Q: The target is an RNA-binding protein from Oscillospiraceae, or possibly one domain of it: MELKGVVAKSAAGHDKDSFYLVVRDDGEFCYIADGRRRKLEKPKRKNKKHLKPTKTVVDVSSVKTDKQLRGILKAFNNSSEED

The starting binder is a nanobody: EVQLQASGGGLVQAGGSLRLSCAASGRTSNIRPIAWFRQAPGKEREFVTAIFLKSGIASYTDSVKGRFTISRDNAKNTVYLEMNSLKPEDTAVYYCATRLSPFPVISRGAEFYEYWGQGTQVTVSS

Where do they meet?

A: Numbering runs sequentially along each chain. The binder's CDR3 lies along the target's K55 to D59, with backbone hydrogen bonds from binder R108, I106 and P104 to target K55, V57 and D59, respectively. Binder F103 and V105 rest on the target's helical I72, with F103 also reaching Q68 and G71. In CDR2, binder F52 covers target V57 to D59, and binder S55 hydrogen-bonds to D59. All structures and binding effects here are computed estimates that experiments would have to confirm.

Q: Would the binder do better or worse with S to N at position 55 and S to T at position 107?

A: Far worse, by prediction, with no reliable pose. Binder S55 hydrogen-bonds to target D59, while S107 only grazes target K55 and T56. Both replacements stay polar but are larger, so space may be tight at either spot.

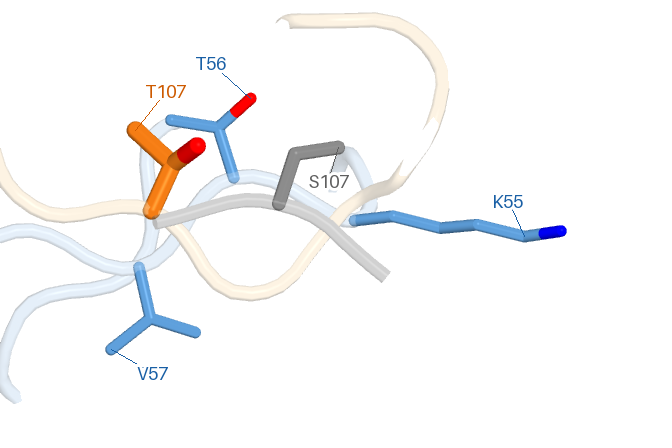
Binder S to T at position 107 near target K55, T56 and V57, with the old side chain gray, the new one orange and target residues blue. Here and below, any dashes link polar atoms that lie close in one sampled model; some don't hold up in repeat predictions, and the text doesn't count them.

Q: Which is predicted to bind more tightly, the starting design or a mutant with P to Q at position 104, I to V at 106, S to I at 107 and E to D at 111?

A: The starting design, by a wide predicted margin; the mutant's placement is uncertain. Binder P104 packs against target D59 and S62, and I106 against V57. Replacing them may loosen the backbone pairing, though the other edits could contribute.

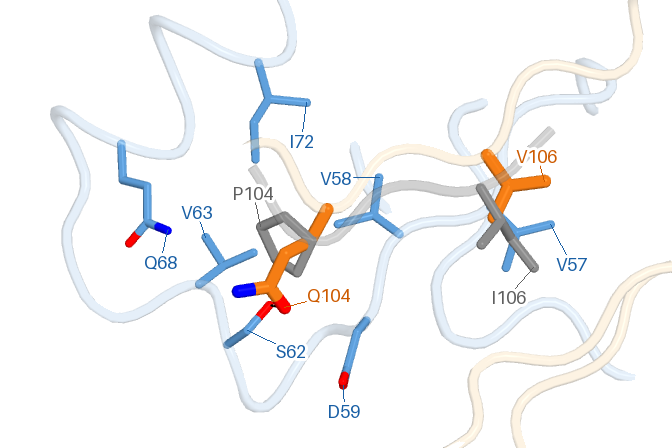
Binder P to Q at position 104 and I to V at 106, near target V57, D59 and S62.

Q: Is it favorable to combine F to H at position 52, S to D at 107, R to Y at 108 and G to Y at 109?

A: No, it is predicted to be highly unfavorable, and no convincing complex forms. Histidine may cover the target's V57 and V58 less well than binder F52 does, but three neighboring CDR3 residues change too, obscuring the cause.

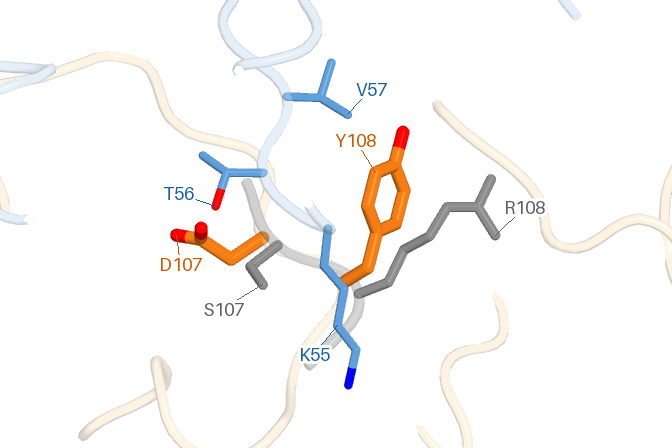
Binder R to Y at position 108 and S to D at 107, overlaid on the earlier pose by target K55, T56 and V57.

Q: True or false: I to K at position 57 with R to Y at 108 weakens predicted binding.

A: False; predicted binding is far better, and this becomes the best design so far. Binder I57 hardly reaches the target, whereas lysine forms a salt bridge with target D59 and a hydrogen bond to S61. Binder Y108 keeps the backbone bond to target K55 and adds packing on K55 and V57. Losing a positive charge beside that target lysine may also help. Either edit could supply the gain.

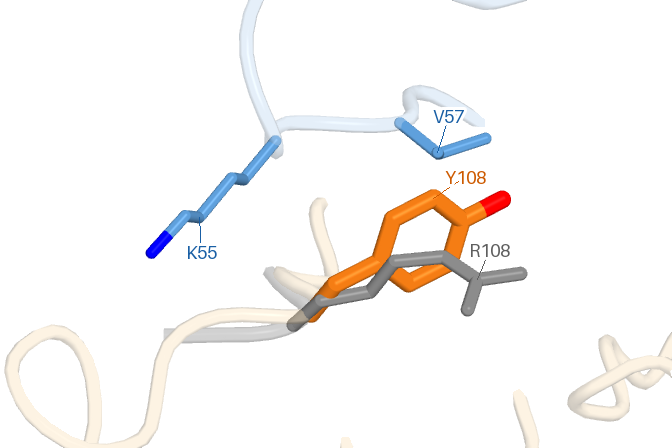
Binder R to Y at position 108, beside target K55 and V57.

Q: From that design, is modelled binding better or worse after F to L at position 103 and G to Y at 109?

A: Much worse in the prediction, which finds no dependable pose. Binder F103 lies on target G71 and I72, and leucine may cover less of the flat patch a glycine leaves on a helix. Tyrosine could also strain the loop at binder G109, which just skims target K55.

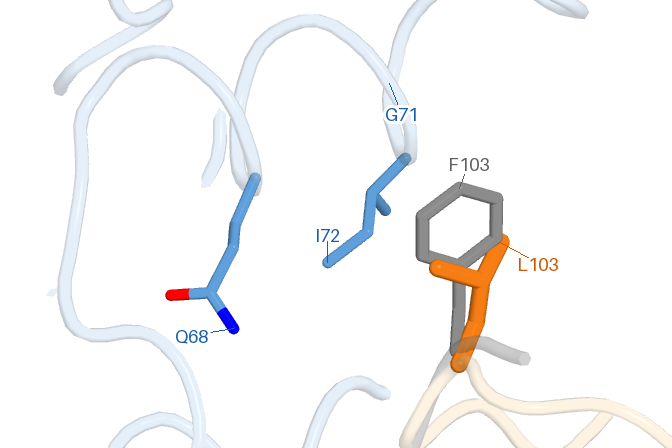
Binder F to L at position 103, near target Q68, G71 and I72.

Q: Which is expected to hold the target more tightly, the best design so far or its mutant with S to D at position 107 and Y to L at 108?

A: The best design so far is expected to, by a long way; the mutant has no settled placement. Binder S107 now hydrogen-bonds to the backbone of target K55, and aspartate lacks serine's hydroxyl donor. Leucine also removes the ring lying on target K55 and V57.

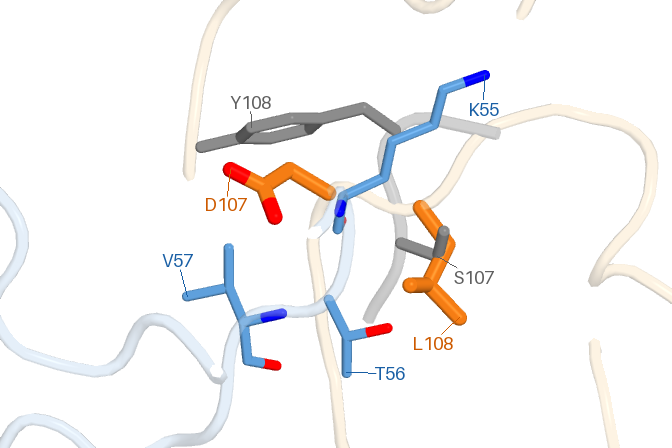
Binder Y to L at position 108 and S to D at 107, overlaid on the earlier pose by target K55, T56 and V57.

Q: Are P to R at position 104 and S to R at 107 favorable together?

A: No, the prediction is strongly unfavorable, without a trustworthy pose. Binder P104 and S107 sit close against target D59 and K55, respectively. Long arginines may not fit, and the one at 107 could be repelled by that lysine.

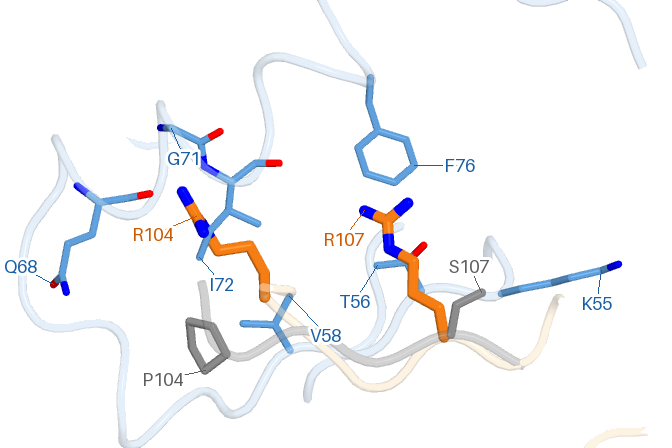
Binder P to R at position 104 and S to R at 107, overlaid on the earlier pose near target K55, V58 and I72.

Q: True or false: computed binding suffers with S to Y at position 55, F to W at 103, V to I at 105 and S to N at 107.

A: True, predicted binding falls sharply and the pose becomes doubtful. Every edit adds bulk, at both hydrogen-bonding serines and at the binder residues covering target I72, so crowding is plausible.

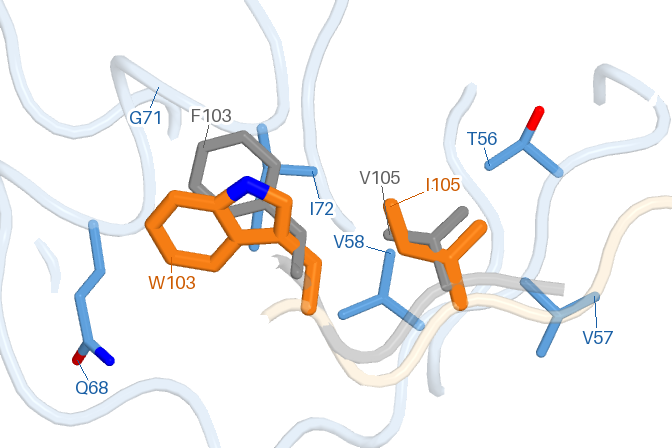
Binder F to W at position 103 and V to I at 105, near target Q68, G71 and I72.

Q: Better or worse after P to D at position 104 and Y to F at 108?

A: Worse, as modelled. Binder D104 keeps the backbone bond to target D59 but puts a negative charge beside it and loses proline's packing. Binder V105 also slips off target I72. Since F108 makes the same contacts as tyrosine, charge repulsion is the likelier cause.

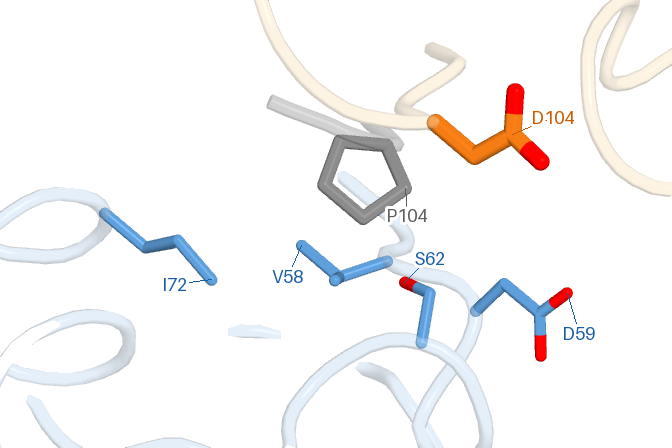
Binder P to D at position 104, near target V58, D59, S62 and I72.

Q: Compare the best design so far with a mutant carrying F to Y at position 103 and V to I at 105. Which is predicted to bind more tightly?

A: The best design so far has the better predicted binding. Binder Y103 still lies on target G71 and I72, and I105 still meets I72, so the contacts don't explain the drop.

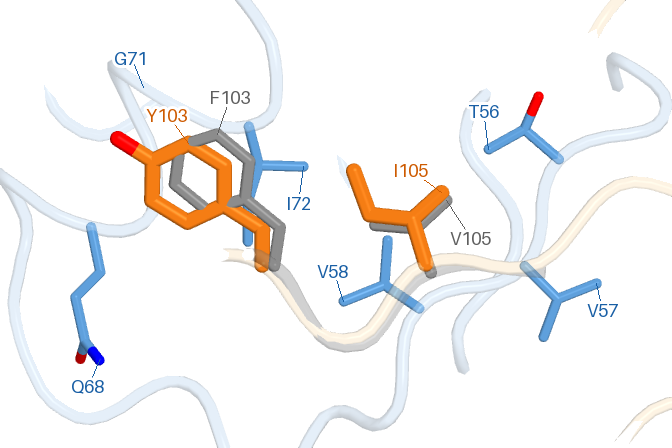
Binder F to Y at position 103 and V to I at 105, near target V58, G71 and I72.

Q: Is S to K at position 55 with P to V at 104 a favorable change?

A: No, it is computed to be very unfavorable, leaving no credible pose. Lysine might seem to suit target D59, but it replaces binder S55's short hydrogen-bonding side chain where binder K57 already supplies a positive charge. Valine may also reshape the loop beside target S62.

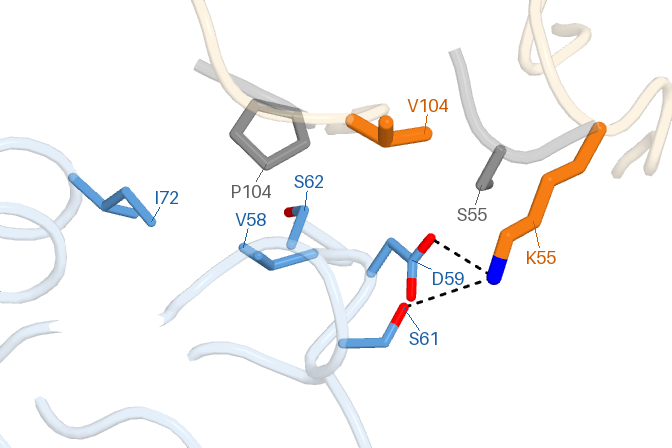
Binder P to V at position 104 and S to K at 55, near target D59, S61 and S62.

Q: True or false: the binder loses ground with F to H at position 52, F to M at 103, V to Y at 105 and Y to D at 108.

A: True, it is expected to bind far less well, with no clear placement. Three binder rings that cover target V57 or I72 give way to more polar or flexible side chains, and the compact V105 becomes bulky. Much of the hydrophobic fit is probably lost.

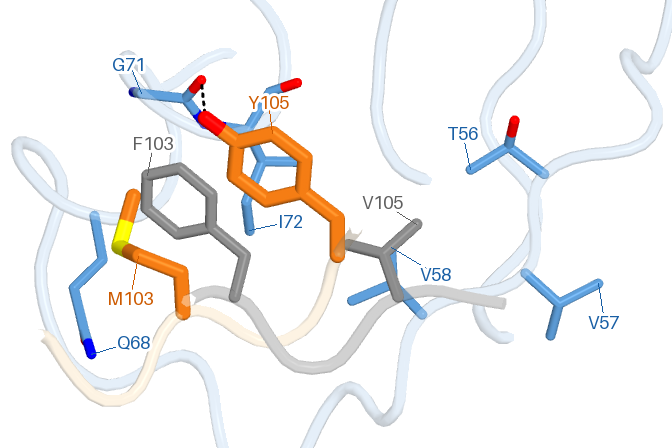
Binder V to Y at position 105 and F to M at 103, near target V58, G71 and I72.

Q: Would predicted binding be better or worse after P to N at position 104 and G to D at 109?

A: Better, by prediction, making this the best design so far. Binder N104 keeps the backbone bond to target D59 and adds a hydrogen bond to S62, without aspartate's repelling charge. Binder D109 only brushes target K55, though their opposite charges may help. The gain comes despite binder V105 losing its packing on target I72.

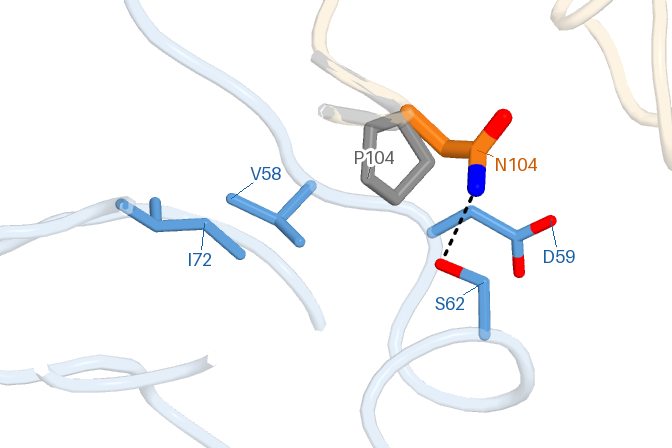
Binder P to N at position 104, near target V58, D59, S62 and I72.

Q: Which is expected to bind more tightly, that design or its mutant with K to Y at position 57 and I to P at 106?

A: That design, by a large computed margin; the mutant's pose is unreliable. Tyrosine cannot replace binder K57's salt bridge with target D59. Proline has no backbone NH, so it probably disrupts the pairing of binder position 106 with target V57.

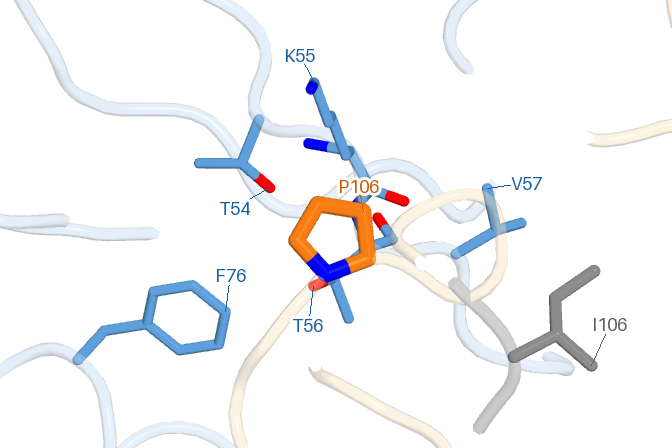
Binder I to P at position 106, overlaid on the earlier pose by target K55, T56 and V57.

Q: Are N to L at position 104 and D to L at 109 favorable?

A: No, they are predicted to be severely unfavorable, and the complex is left uncertain. Leucine's side chain cannot make binder N104's hydrogen bond to target S62, and the other leucine removes a negative charge near target K55. Both spots may prefer polar groups to greasy ones.

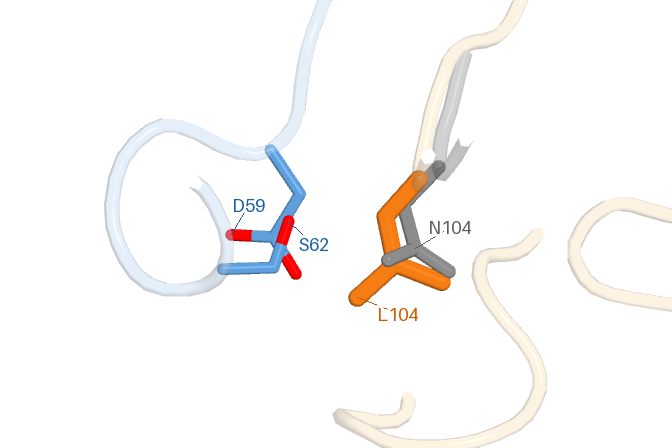
Binder N to L at position 104, beside target D59 and S62.

Q: True or false: S to P at position 55 with S to D at 107 is predicted to weaken binding.

A: True, modelled binding is much weaker, with no firm pose. The binder gives up the hydroxyls at serines that bond to target D59 and the K55 backbone, and proline may also distort CDR2.

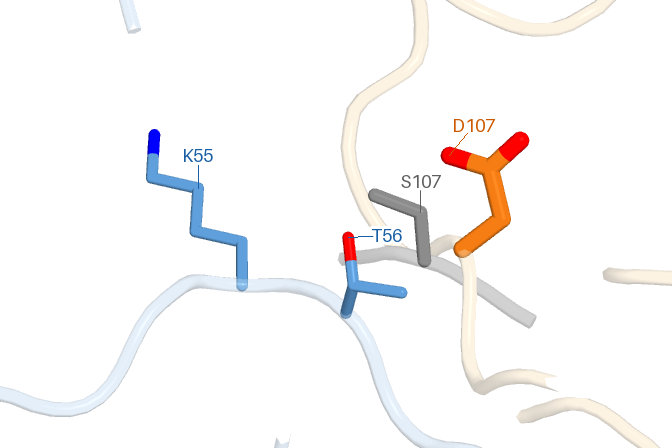
Binder S to D at position 107, overlaid on the earlier pose by target K55 and T56.

Q: Better or worse after K to E at position 54, F to Y at 103, A to E at 110 and E to N at 111?

A: Better, in the prediction, so this is now the best design so far. Binder Y103 covers target G71 and I72 as phenylalanine does, and binder V105 regains its packing on I72. The other edited positions make no lasting target contact, though the added negative charge might suit this lysine-rich target. No single edit can be credited. Still, tyrosine is tolerated here, hinting that isoleucine at 105 causes the drop when those two are paired.

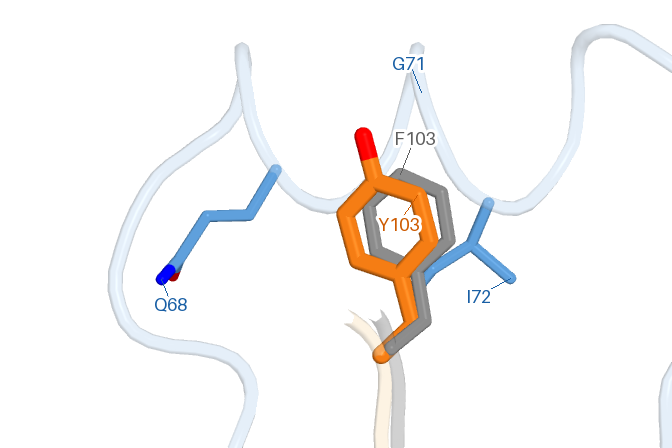
Binder F to Y at position 103, near target Q68, G71 and I72.

Q: Which has the tighter modelled binding, that design or its mutant with F to Y at position 52 and S to A at 107?

A: That design, by far, in the prediction; the mutant cannot be placed with confidence. Binder F52 gains a hydroxyl that may not fit against target V57 to D59, while S107 loses the one bonding to the target's K55 backbone. Either small change could be responsible.

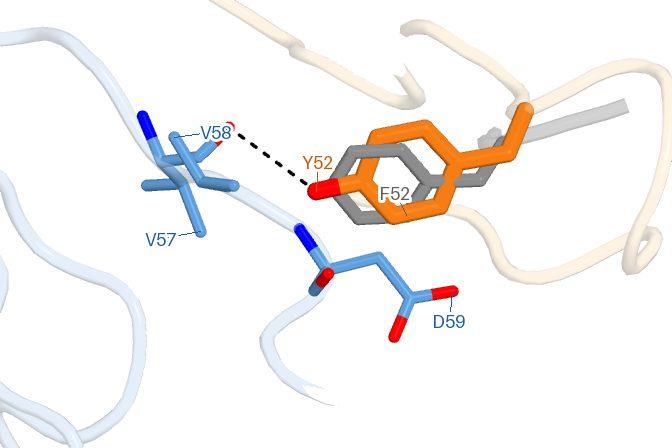
Binder F to Y at position 52, beside target V57, V58 and D59.

Q: Is it favorable to make K to R at position 57, N to Y at 104, V to F at 105 and Y to F at 108?

A: No, it is expected to be very unfavorable, with no believable pose. Arginine keeps the charge facing target D59, and binder F108 preserves its contacts in an earlier mutant. Suspicion therefore falls on the large rings at binder 104 and 105, which may crowd target S62 and I72.

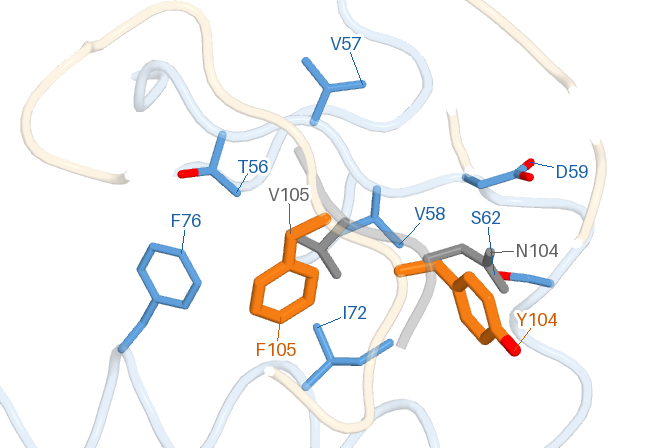
Binder N to Y at position 104 and V to F at 105, near target D59, S62 and I72.

Q: Which design is best overall?

A: The one carrying E54, K57, Y103, N104, Y108, D109, E110 and N111. It is predicted to bind far better than the start, with a confidently modelled interface: EVQLQASGGGLVQAGGSLRLSCAASGRTSNIRPIAWFRQAPGKEREFVTAIFLESGKASYTDSVKGRFTISRDNAKNTVYLEMNSLKPEDTAVYYCATRLSPYNVISYDENFYEYWGQGTQVTVSS

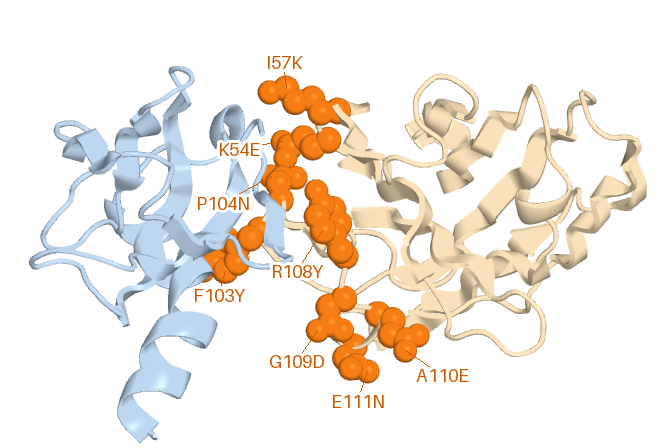
The final complex, with the target pale blue, the binder pale orange and side chains that differ from the start as orange spheres.

Q: What does this target want from a binder?

A: The predictions favor a CDR3 whose backbone pairs with target D59, V57 and K55 through binder positions 104, 106 and 108. Around target D59, S61 and S62, they favor polar partners: binder S55, a positive K57 and a neutral N104. The nonpolar surface suits binder F52 and I106 on target V57, and a ring at 103 with a compact V105 on target I72. By target K55, they favor a small hydroxyl at binder 107, a ring at 108 and perhaps an acid at 109.

They argue against a negative charge beside target D59, proline at binder 106, extra bulk at 105, and replacing binder F52, S55 or S107. Since every mutant combines edits, these preferences for individual positions remain inferences.